Student: How does a small helical binder hold on to a site that mixes acidic side chains with nonpolar patches and glycines?

Tutor: That is the problem posed by this target, a DUF5319 domain-containing protein from Umezawaea. Covering nonpolar surface is generally favorable, but taking water away from a carboxylate is costly unless a polar partner replaces it. The structures and changes in binding discussed here are all computed, with none measured in a laboratory.

Student: The target sequence is: MAEPEEDHEHPELGDEERAELVGDLSDLAVYQALLEPGGVRGIVVDCGECEEPHFHDWALLRASLEQLLHDGRMRPHEPAYDPDPSSYVTWEYCRGYADGVTASEEAR

The starting minibinder, 86 residues long, is: MRQYLANLRRLRKFAREPGVSSPAYQKQMFRESNEAWEEYRAEKKRIKNSGLSEEEKRRRIQAAYDEFYAKVLNAFKRLLAEAAAQ

Predicted complex (target, then binder):
Amino acid sequence: MAEPEEDHEHPELGDEERAELVGDLSDLAVYQALLEPGGVRGIVVDCGECEEPHFHDWALLRASLEQLLHDGRMRPHEPAYDPDPSSYVTWEYCRGYADGVTASEEAR
Amino acid sequence: MRQYLANLRRLRKFAREPGVSSPAYQKQMFRESNEAWEEYRAEKKRIKNSGLSEEEKRRRIQAAYDEFYAKVLNAFKRLLAEAAAQ
């Protein structure tokens, strides 16, 4: 008889995954504070399962990550209901902005 | 734990500069980063549709991702330097 496979539906977050998620939430708060005043509404991600872009408003993405951290379950991707793509940026855009500012101040 | 508050204070000070916070700056960066992202998405799709092993697909997708992020970061560095020179 095969080993149980039902753990797929239960929290499986290890310590490293939790630490990464906490860091992601911290980064998301920074990105929102930097970019929302300029009109960016949230983050676009490439959905691994359907291979379509999904546009997530700041608050909804934060809530999904908080839920994942809290109970190990990710809500289904919940894109904006009628997104203007020009109002959303990739995670890498946000990261590059913050890292670019840091590099600029240190360089130099 | 990241140094969230220190990073936020530093970044907010810089982000208040007119060139960096302007809609025009954001649109230029959006265009350049979106172009890099679309190149990455196309390459990722090509790799996923290939006959490579799953391990090789992961390695090549990671390499494509690293190239994408490098393009985005370098564009920000260039544009921030340009804004500072104005």

Each variant is compared with the baseline, the best design so far. What does F68Y do in the binder's third helix?

Tutor: It is predicted to be very harmful to this baseline. Binder F68 rests against target E92, and with tyrosine there the complex cannot be modelled with confidence. The edit adds only a hydroxyl, and the original contact does not explain so large an effect.

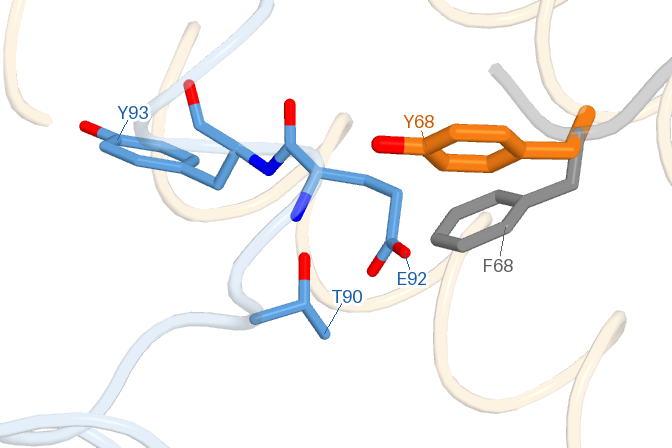
Binder edit F68Y is overlaid on the baseline pose, with the old side chain gray, the new one orange and target T90, E92 and Y93 blue. The close-ups each come from a single predicted structure, whose polar contacts are dashed; the description keeps to bonds found in a majority of the models.

Student: What about Q26L with W37A, both in helix 2?

Tutor: The calculation strongly disfavors the pair. Binder Q26 only grazes target Y93, while binder W37 lies against target V44, D46 and T90. The variant has no reliable placement. Shrinking a large ring to a methyl group could matter, but neither edit is tested alone.

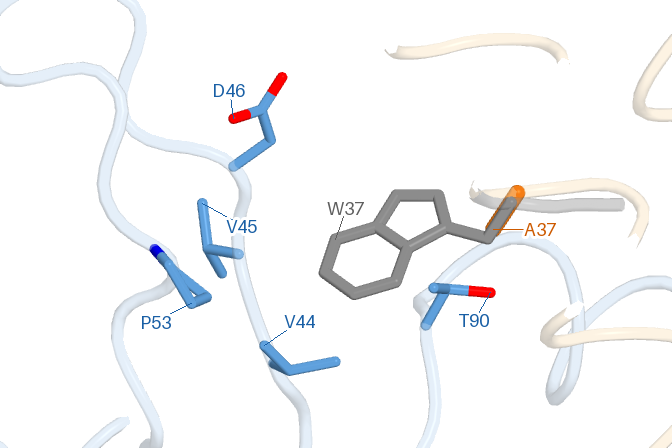
Binder edit W37A is shown with target V44, V45, D46, P53 and T90.

Student: And Y69N in helix 3?

Tutor: That variant is expected to be a much weaker binder. Binder Y69 covers target E92, R95 and G96 and hydrogen-bonds to target D99. With asparagine, the docking becomes uncertain. The small amide is probably too short to cover that surface and also reach the carboxylate.

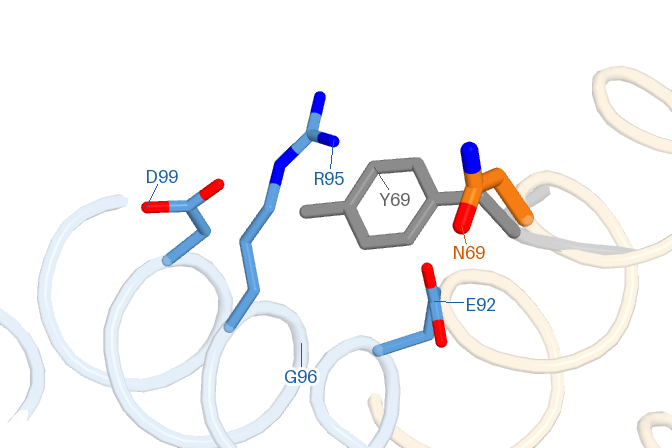
Binder edit Y69N is overlaid on the baseline pose beside target E92, R95, G96 and D99.

Student: Suppose R12Q in helix 1 comes with K48R in helix 2.

Tutor: The variant is predicted to bind better, and both edits enter the baseline. Binder position 12 stays peripheral, brushing target L34. Where the lysine hardly reaches target G48, the arginine hydrogen-bonds to its backbone. Elsewhere, binder R10 gains a hydrogen bond to target T102, and binder L11 gains packing and a backbone hydrogen bond with target Y97. Arginine's reach may help, though the credit cannot be divided between the edits.

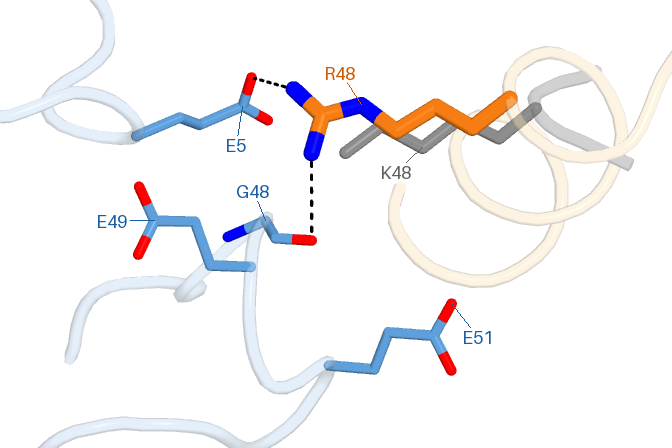
Binder edit K48R is shown with target E5, G48, E49 and E51.

Student: How does F14E fare in helix 1?

Tutor: It is predicted to bind worse. Binder F14 lies across target V101, E105 and R108. Glutamate keeps the valine contact but brings a negative charge close to target E105, so repulsion is a plausible cause. Binder R10 also loses its packing against that residue and its hydrogen bond to target T102.

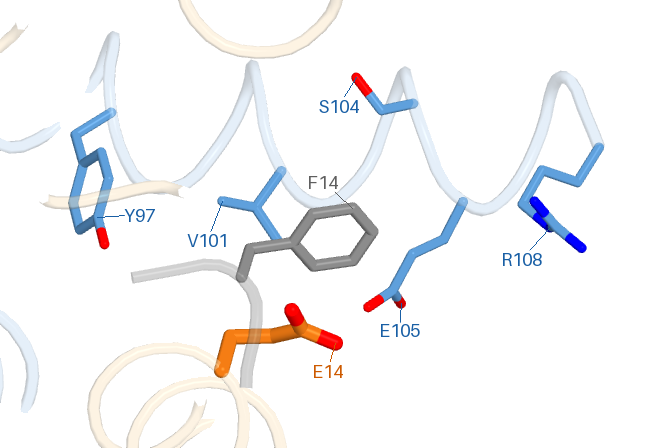
Binder edit F14E is shown with target Y97, V101, S104, E105 and R108.

Student: What happens with L11V, a turn away?

Tutor: The calculation disfavors it heavily. Binder L11 touches target L34, Y97, A98 and V101, of which valine keeps only L34 and V101. The backbone hydrogen bonds linking binder positions 11 and 15 to target Y97 also disappear. Valine is shorter and branches nearer the backbone, so it probably fills this space poorly.

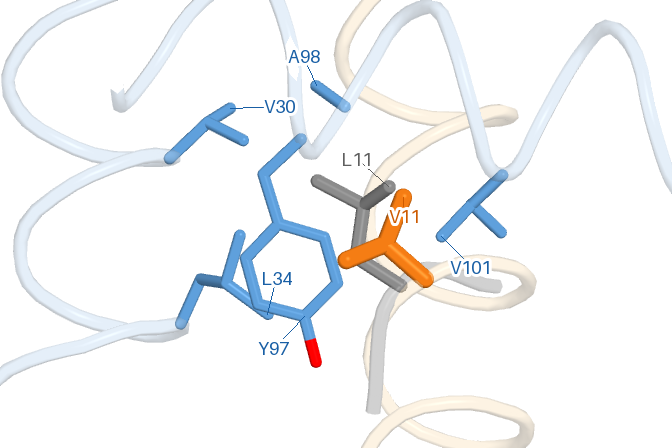
Binder edit L11V is shown with target V30, L34, Y97, A98 and V101.

Student: And K45R in helix 2?

Tutor: It is predicted to be harmless, with no clear gain, so the baseline keeps lysine. Either side chain lies against target E51 and forms a salt bridge with it, which suggests that the two positive groups do the same job.

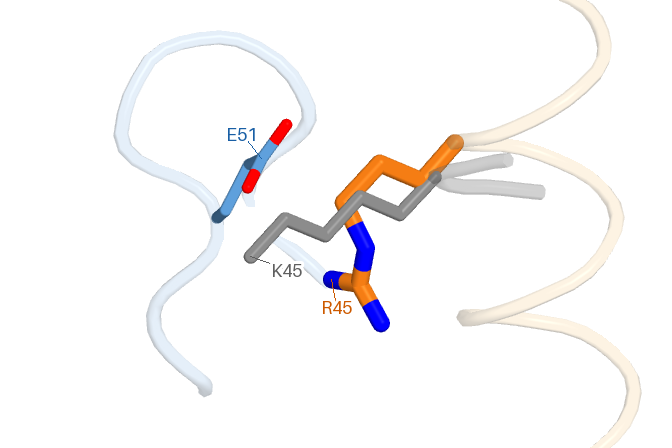
Binder edit K45R is shown with target E51.

Student: What about its neighbor, with K44E?

Tutor: This one is predicted to be very harmful. Binder K44 forms a salt bridge with target D46, and the variant finds no dependable binding arrangement. Reversing the charge likely turns an attraction into a repulsion.

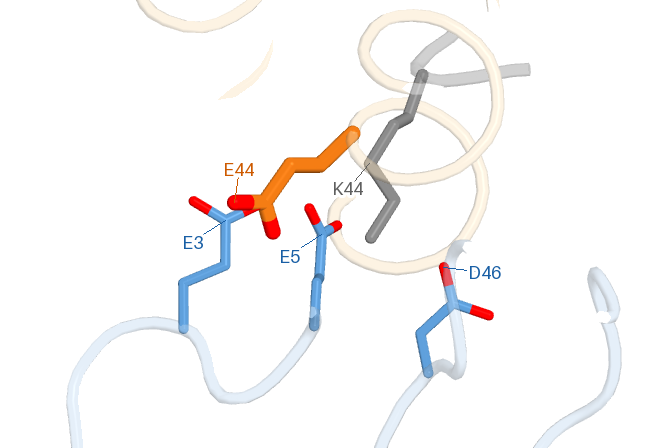
Binder edit K44E is overlaid on the baseline pose beside target E3, E5 and D46.

Student: What does Y40S do in the same helix?

Tutor: It is expected to make a far weaker binder. Neither side chain keeps a consistent contact with the target, so direct contacts do not explain this. Contacts shift elsewhere, with binder L11 losing target Y97 and gaining target T102. The tyrosine might support the binder's own fold, but that is conjecture.

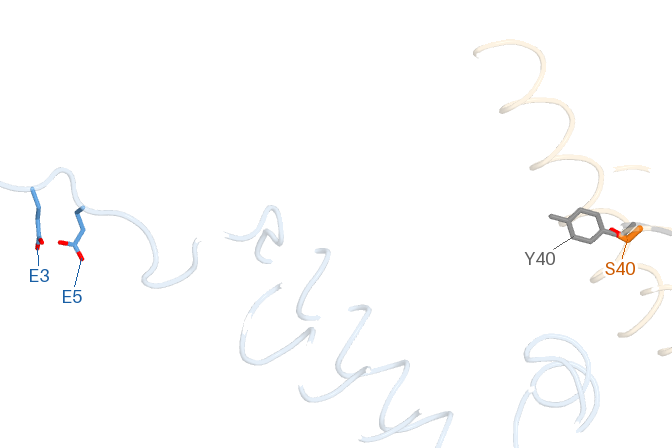
Binder edit Y40S is shown with target E3 and E5.

Student: How about Y4E in helix 1 together with F76R in helix 3?

Tutor: Predicted binding is much worse. Binder Y4 covers target A29 and V30, and binder F76 sits over target Y93, G96 and Y97. The variant cannot be placed reliably. Both edits put charges against largely nonpolar surface, and either or both could be responsible.

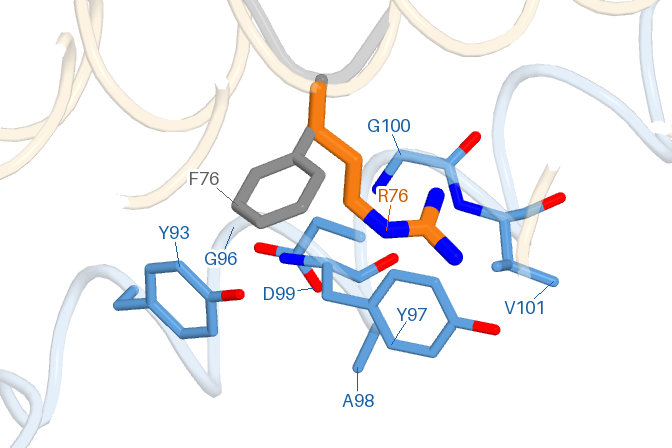
Binder edit F76R is overlaid on the baseline pose near target Y93, G96, Y97 and G100.

Student: What if position 11 takes the edit L11M?

Tutor: The variant is predicted to bind worse, though the drop is smaller than with valine. Methionine keeps target L34, A98 and V101 and adds target V30, but loses target Y97, as does binder A15. Both replacements are hydrophobic and both give up that tyrosine, so leucine's shape seems to matter in this baseline.

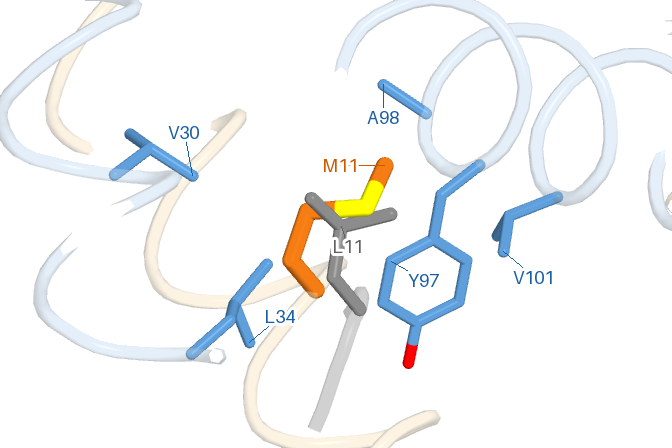
Binder edit L11M is shown with target V30, L34, Y97, A98 and V101.

Student: And W37L in helix 2?

Tutor: It is predicted to be helpful and joins the baseline. Binder W37 contacts target V44, V45, D46, P53 and T90, whereas leucine merely skims T90. Meanwhile, binder Y4 gains target A98 and a hydrogen bond to target D99, and binder F14 gains target S104, although some other helix 1 contacts are lost. The smaller side chain may let the binder settle differently. A residue with many contacts is not necessarily the best one for its position.

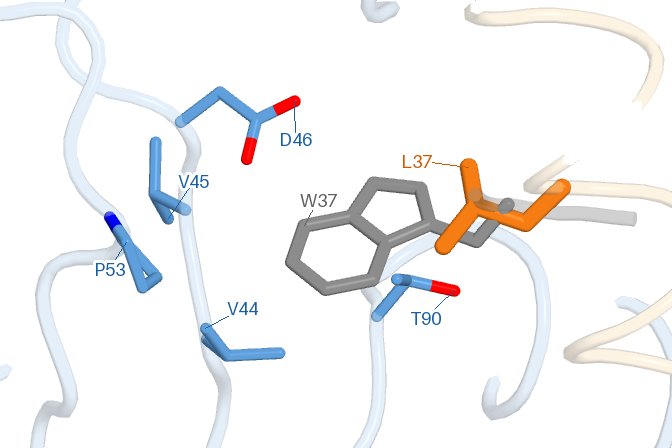
Binder edit W37L is shown with target V44, V45, D46, P53 and T90.

Student: What does Y4Q do near the start of helix 1?

Tutor: The calculation strongly disfavors it. Binder Y4 now touches target D27, V30, A98 and D99, hydrogen-bonding to the last of these. Glutamine holds no lasting contact, and binder M29 also loses its packing against target Y93. An amide can form hydrogen bonds, but apparently cannot replace the ring's reach and broad surface.

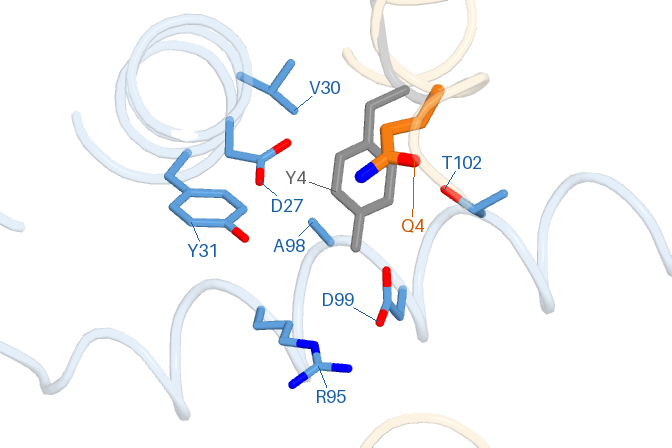
Binder edit Y4Q is shown with target residues including D27, V30, A98 and D99.

Student: Suppose M29V in helix 2 is paired with Y69F in helix 3.

Tutor: A much weaker binder is expected. Binder M29 lies against target Y93 and Y97, while binder Y69 covers target R95 and G96 and hydrogen-bonds to target D99. The variant has no trustworthy docked structure. Valine shortens one side chain and phenylalanine removes the other's hydroxyl, but their effects cannot be separated.

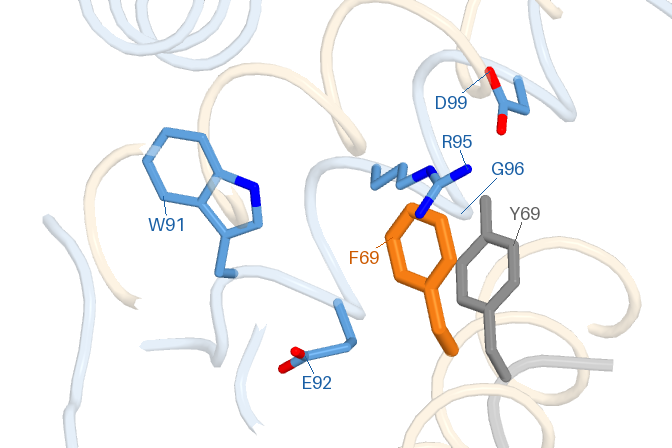
Binder edit Y69F is overlaid on the baseline pose beside target W91, E92, R95, G96 and D99.

Student: What about Q12W in helix 1 with R41K in helix 2?

Tutor: Together they are predicted to be very harmful. Tryptophan, like glutamine, only brushes target A33 and L34, adding a light touch on target P37. Lysine preserves the salt bridge to target D46. These local contacts explain little. Farther away, binder Y4 loses its packing with target A98 and its hydrogen bond to target D99, and binder S33 loses target Y93, so either edit may disturb the overall fit.

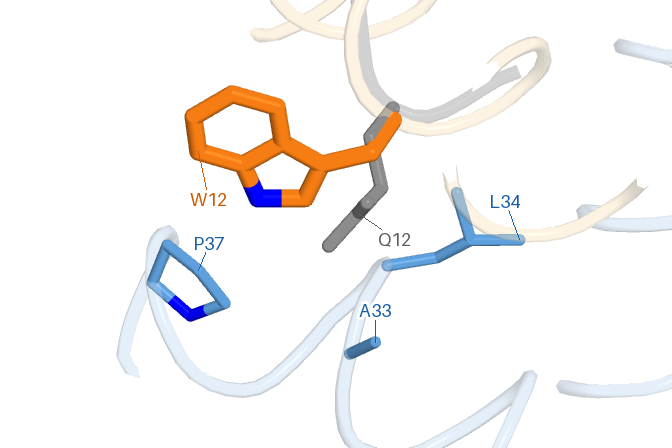
Binder edit Q12W is shown with target A33, L34 and P37.

Student: How does M29A fare by itself?

Tutor: It is predicted to bind far worse. Methionine reaches both target Y93 and Y97, while alanine scarcely meets Y93. With no other contact changes evident, the likely cause is the loss of a long, flexible nonpolar group against those rings.

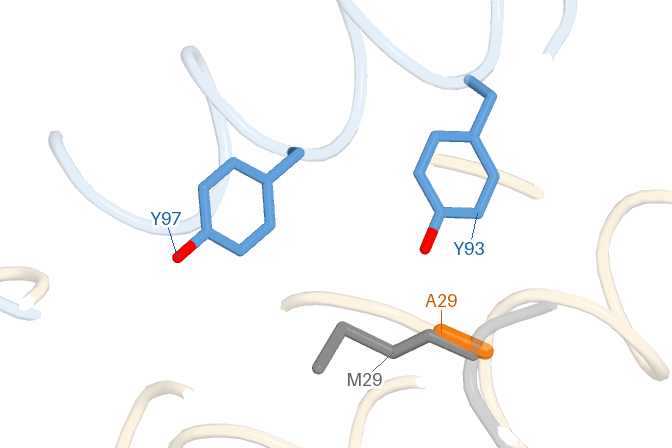
Binder edit M29A is shown with target Y93 and Y97.

Student: And Y65R in helix 3?

Tutor: That edit is strongly disfavored by the calculation. Binder Y65 both rests against target E92 and hydrogen-bonds to it, and with arginine the binding geometry is uncertain. A positive charge might seem suited to glutamate, but it apparently cannot substitute for the ring and its well-placed hydroxyl.

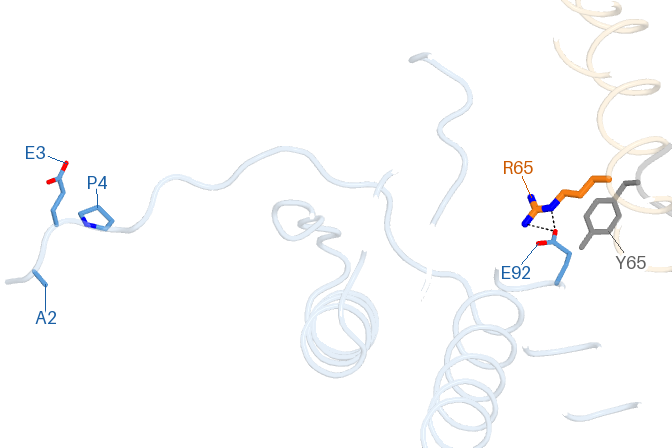
Binder edit Y65R is overlaid on the baseline pose beside target A2, E3, P4 and E92.

Student: What does F68Y do on the current baseline?

Tutor: Here it is predicted to be helpful, and it is carried forward. Both rings lie against target E92, and no new hydrogen bond appears, so the contacts do not explain the gain. The same edit is strongly disfavored in the starting design, which lacks R12Q, K48R and W37L. Those edits may change how the hydroxyl is accommodated, though which of them matters is unresolved.

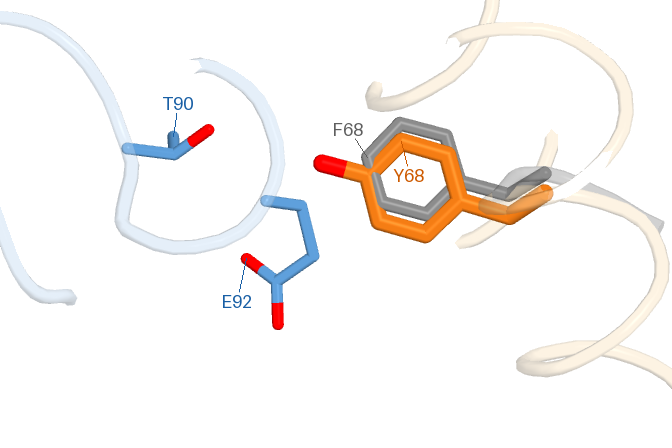
Binder edit F68Y is shown with target T90 and E92.

Student: What about F76V, farther along that helix?

Tutor: The variant is expected to bind much more weakly. Binder F76 spans target Y93, G96 and Y97, and valine leaves no convincing model of the complex. Glycine has no side chain, so it probably leaves a hollow between the tyrosines that a phenyl ring fills and valine cannot.

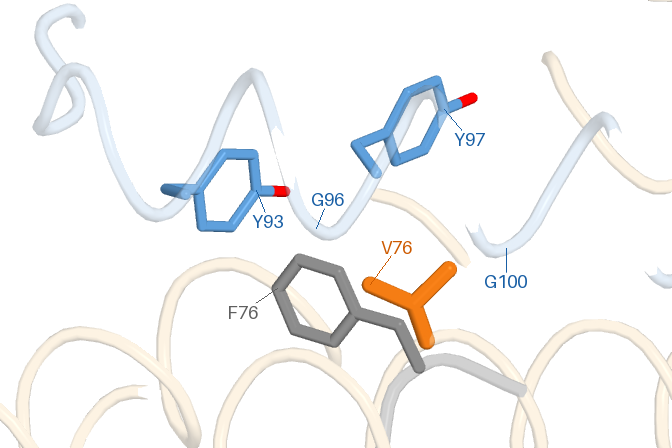
Binder edit F76V is shown with target Y93, G96, Y97 and G100.

Student: Which design comes out best overall?

Tutor: The one carrying R12Q, W37L, K48R and F68Y. It is predicted to bind far better than the start, and its interface is modelled with confidence. Its sequence is: MRQYLANLRRLQKFAREPGVSSPAYQKQMFRESNEALEEYRAEKKRIRNSGLSEEEKRRRIQAAYDEYYAKVLNAFKRLLAEAAAQ

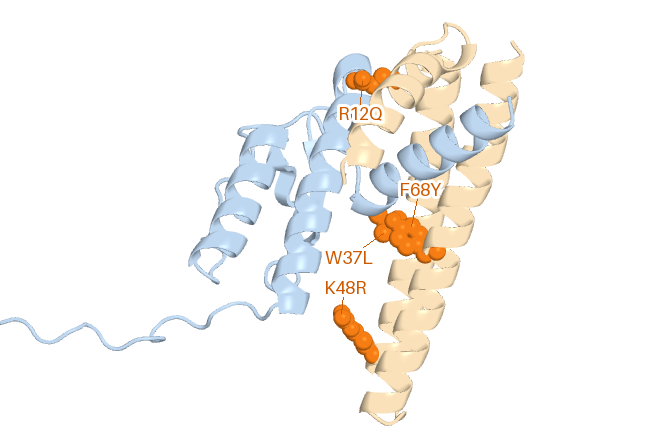
The final complex is shown with the target pale blue, the binder pale orange and the side chains that differ from the start as orange spheres.

Student: So what does this target want from a binder?

Tutor: The predictions favor nonpolar side chains covering the target helix that bears Y93, G96, Y97 and V101. On the binder, that means an aromatic ring at 76, a long hydrophobic side chain at 29, leucine at 11 and phenylalanine at 14. Binder L80 extends this cover, while binder Y4 and L8 meet target V30 on another helix.

Around that core, they favor partners for the charged groups. Binder Y65 and Y69 combine packing with hydrogen bonds to target E92 and D99, respectively. In the final model, binder R10, E17 and R41 form salt bridges with target E105, R108 and D46, in that order. Leucine is preferred to tryptophan at binder position 37, and tyrosine at 68 is favored only in the design that already has the other retained edits.

The predictions argue against acidic residues at binder positions 14 and 44, near target carboxylates, and against trading binder Y65 for arginine. They also disfavor the smaller side chains tried at binder positions 4, 11, 29, 69 and 76, and even at 40, where the tyrosine has no regular contact with the target.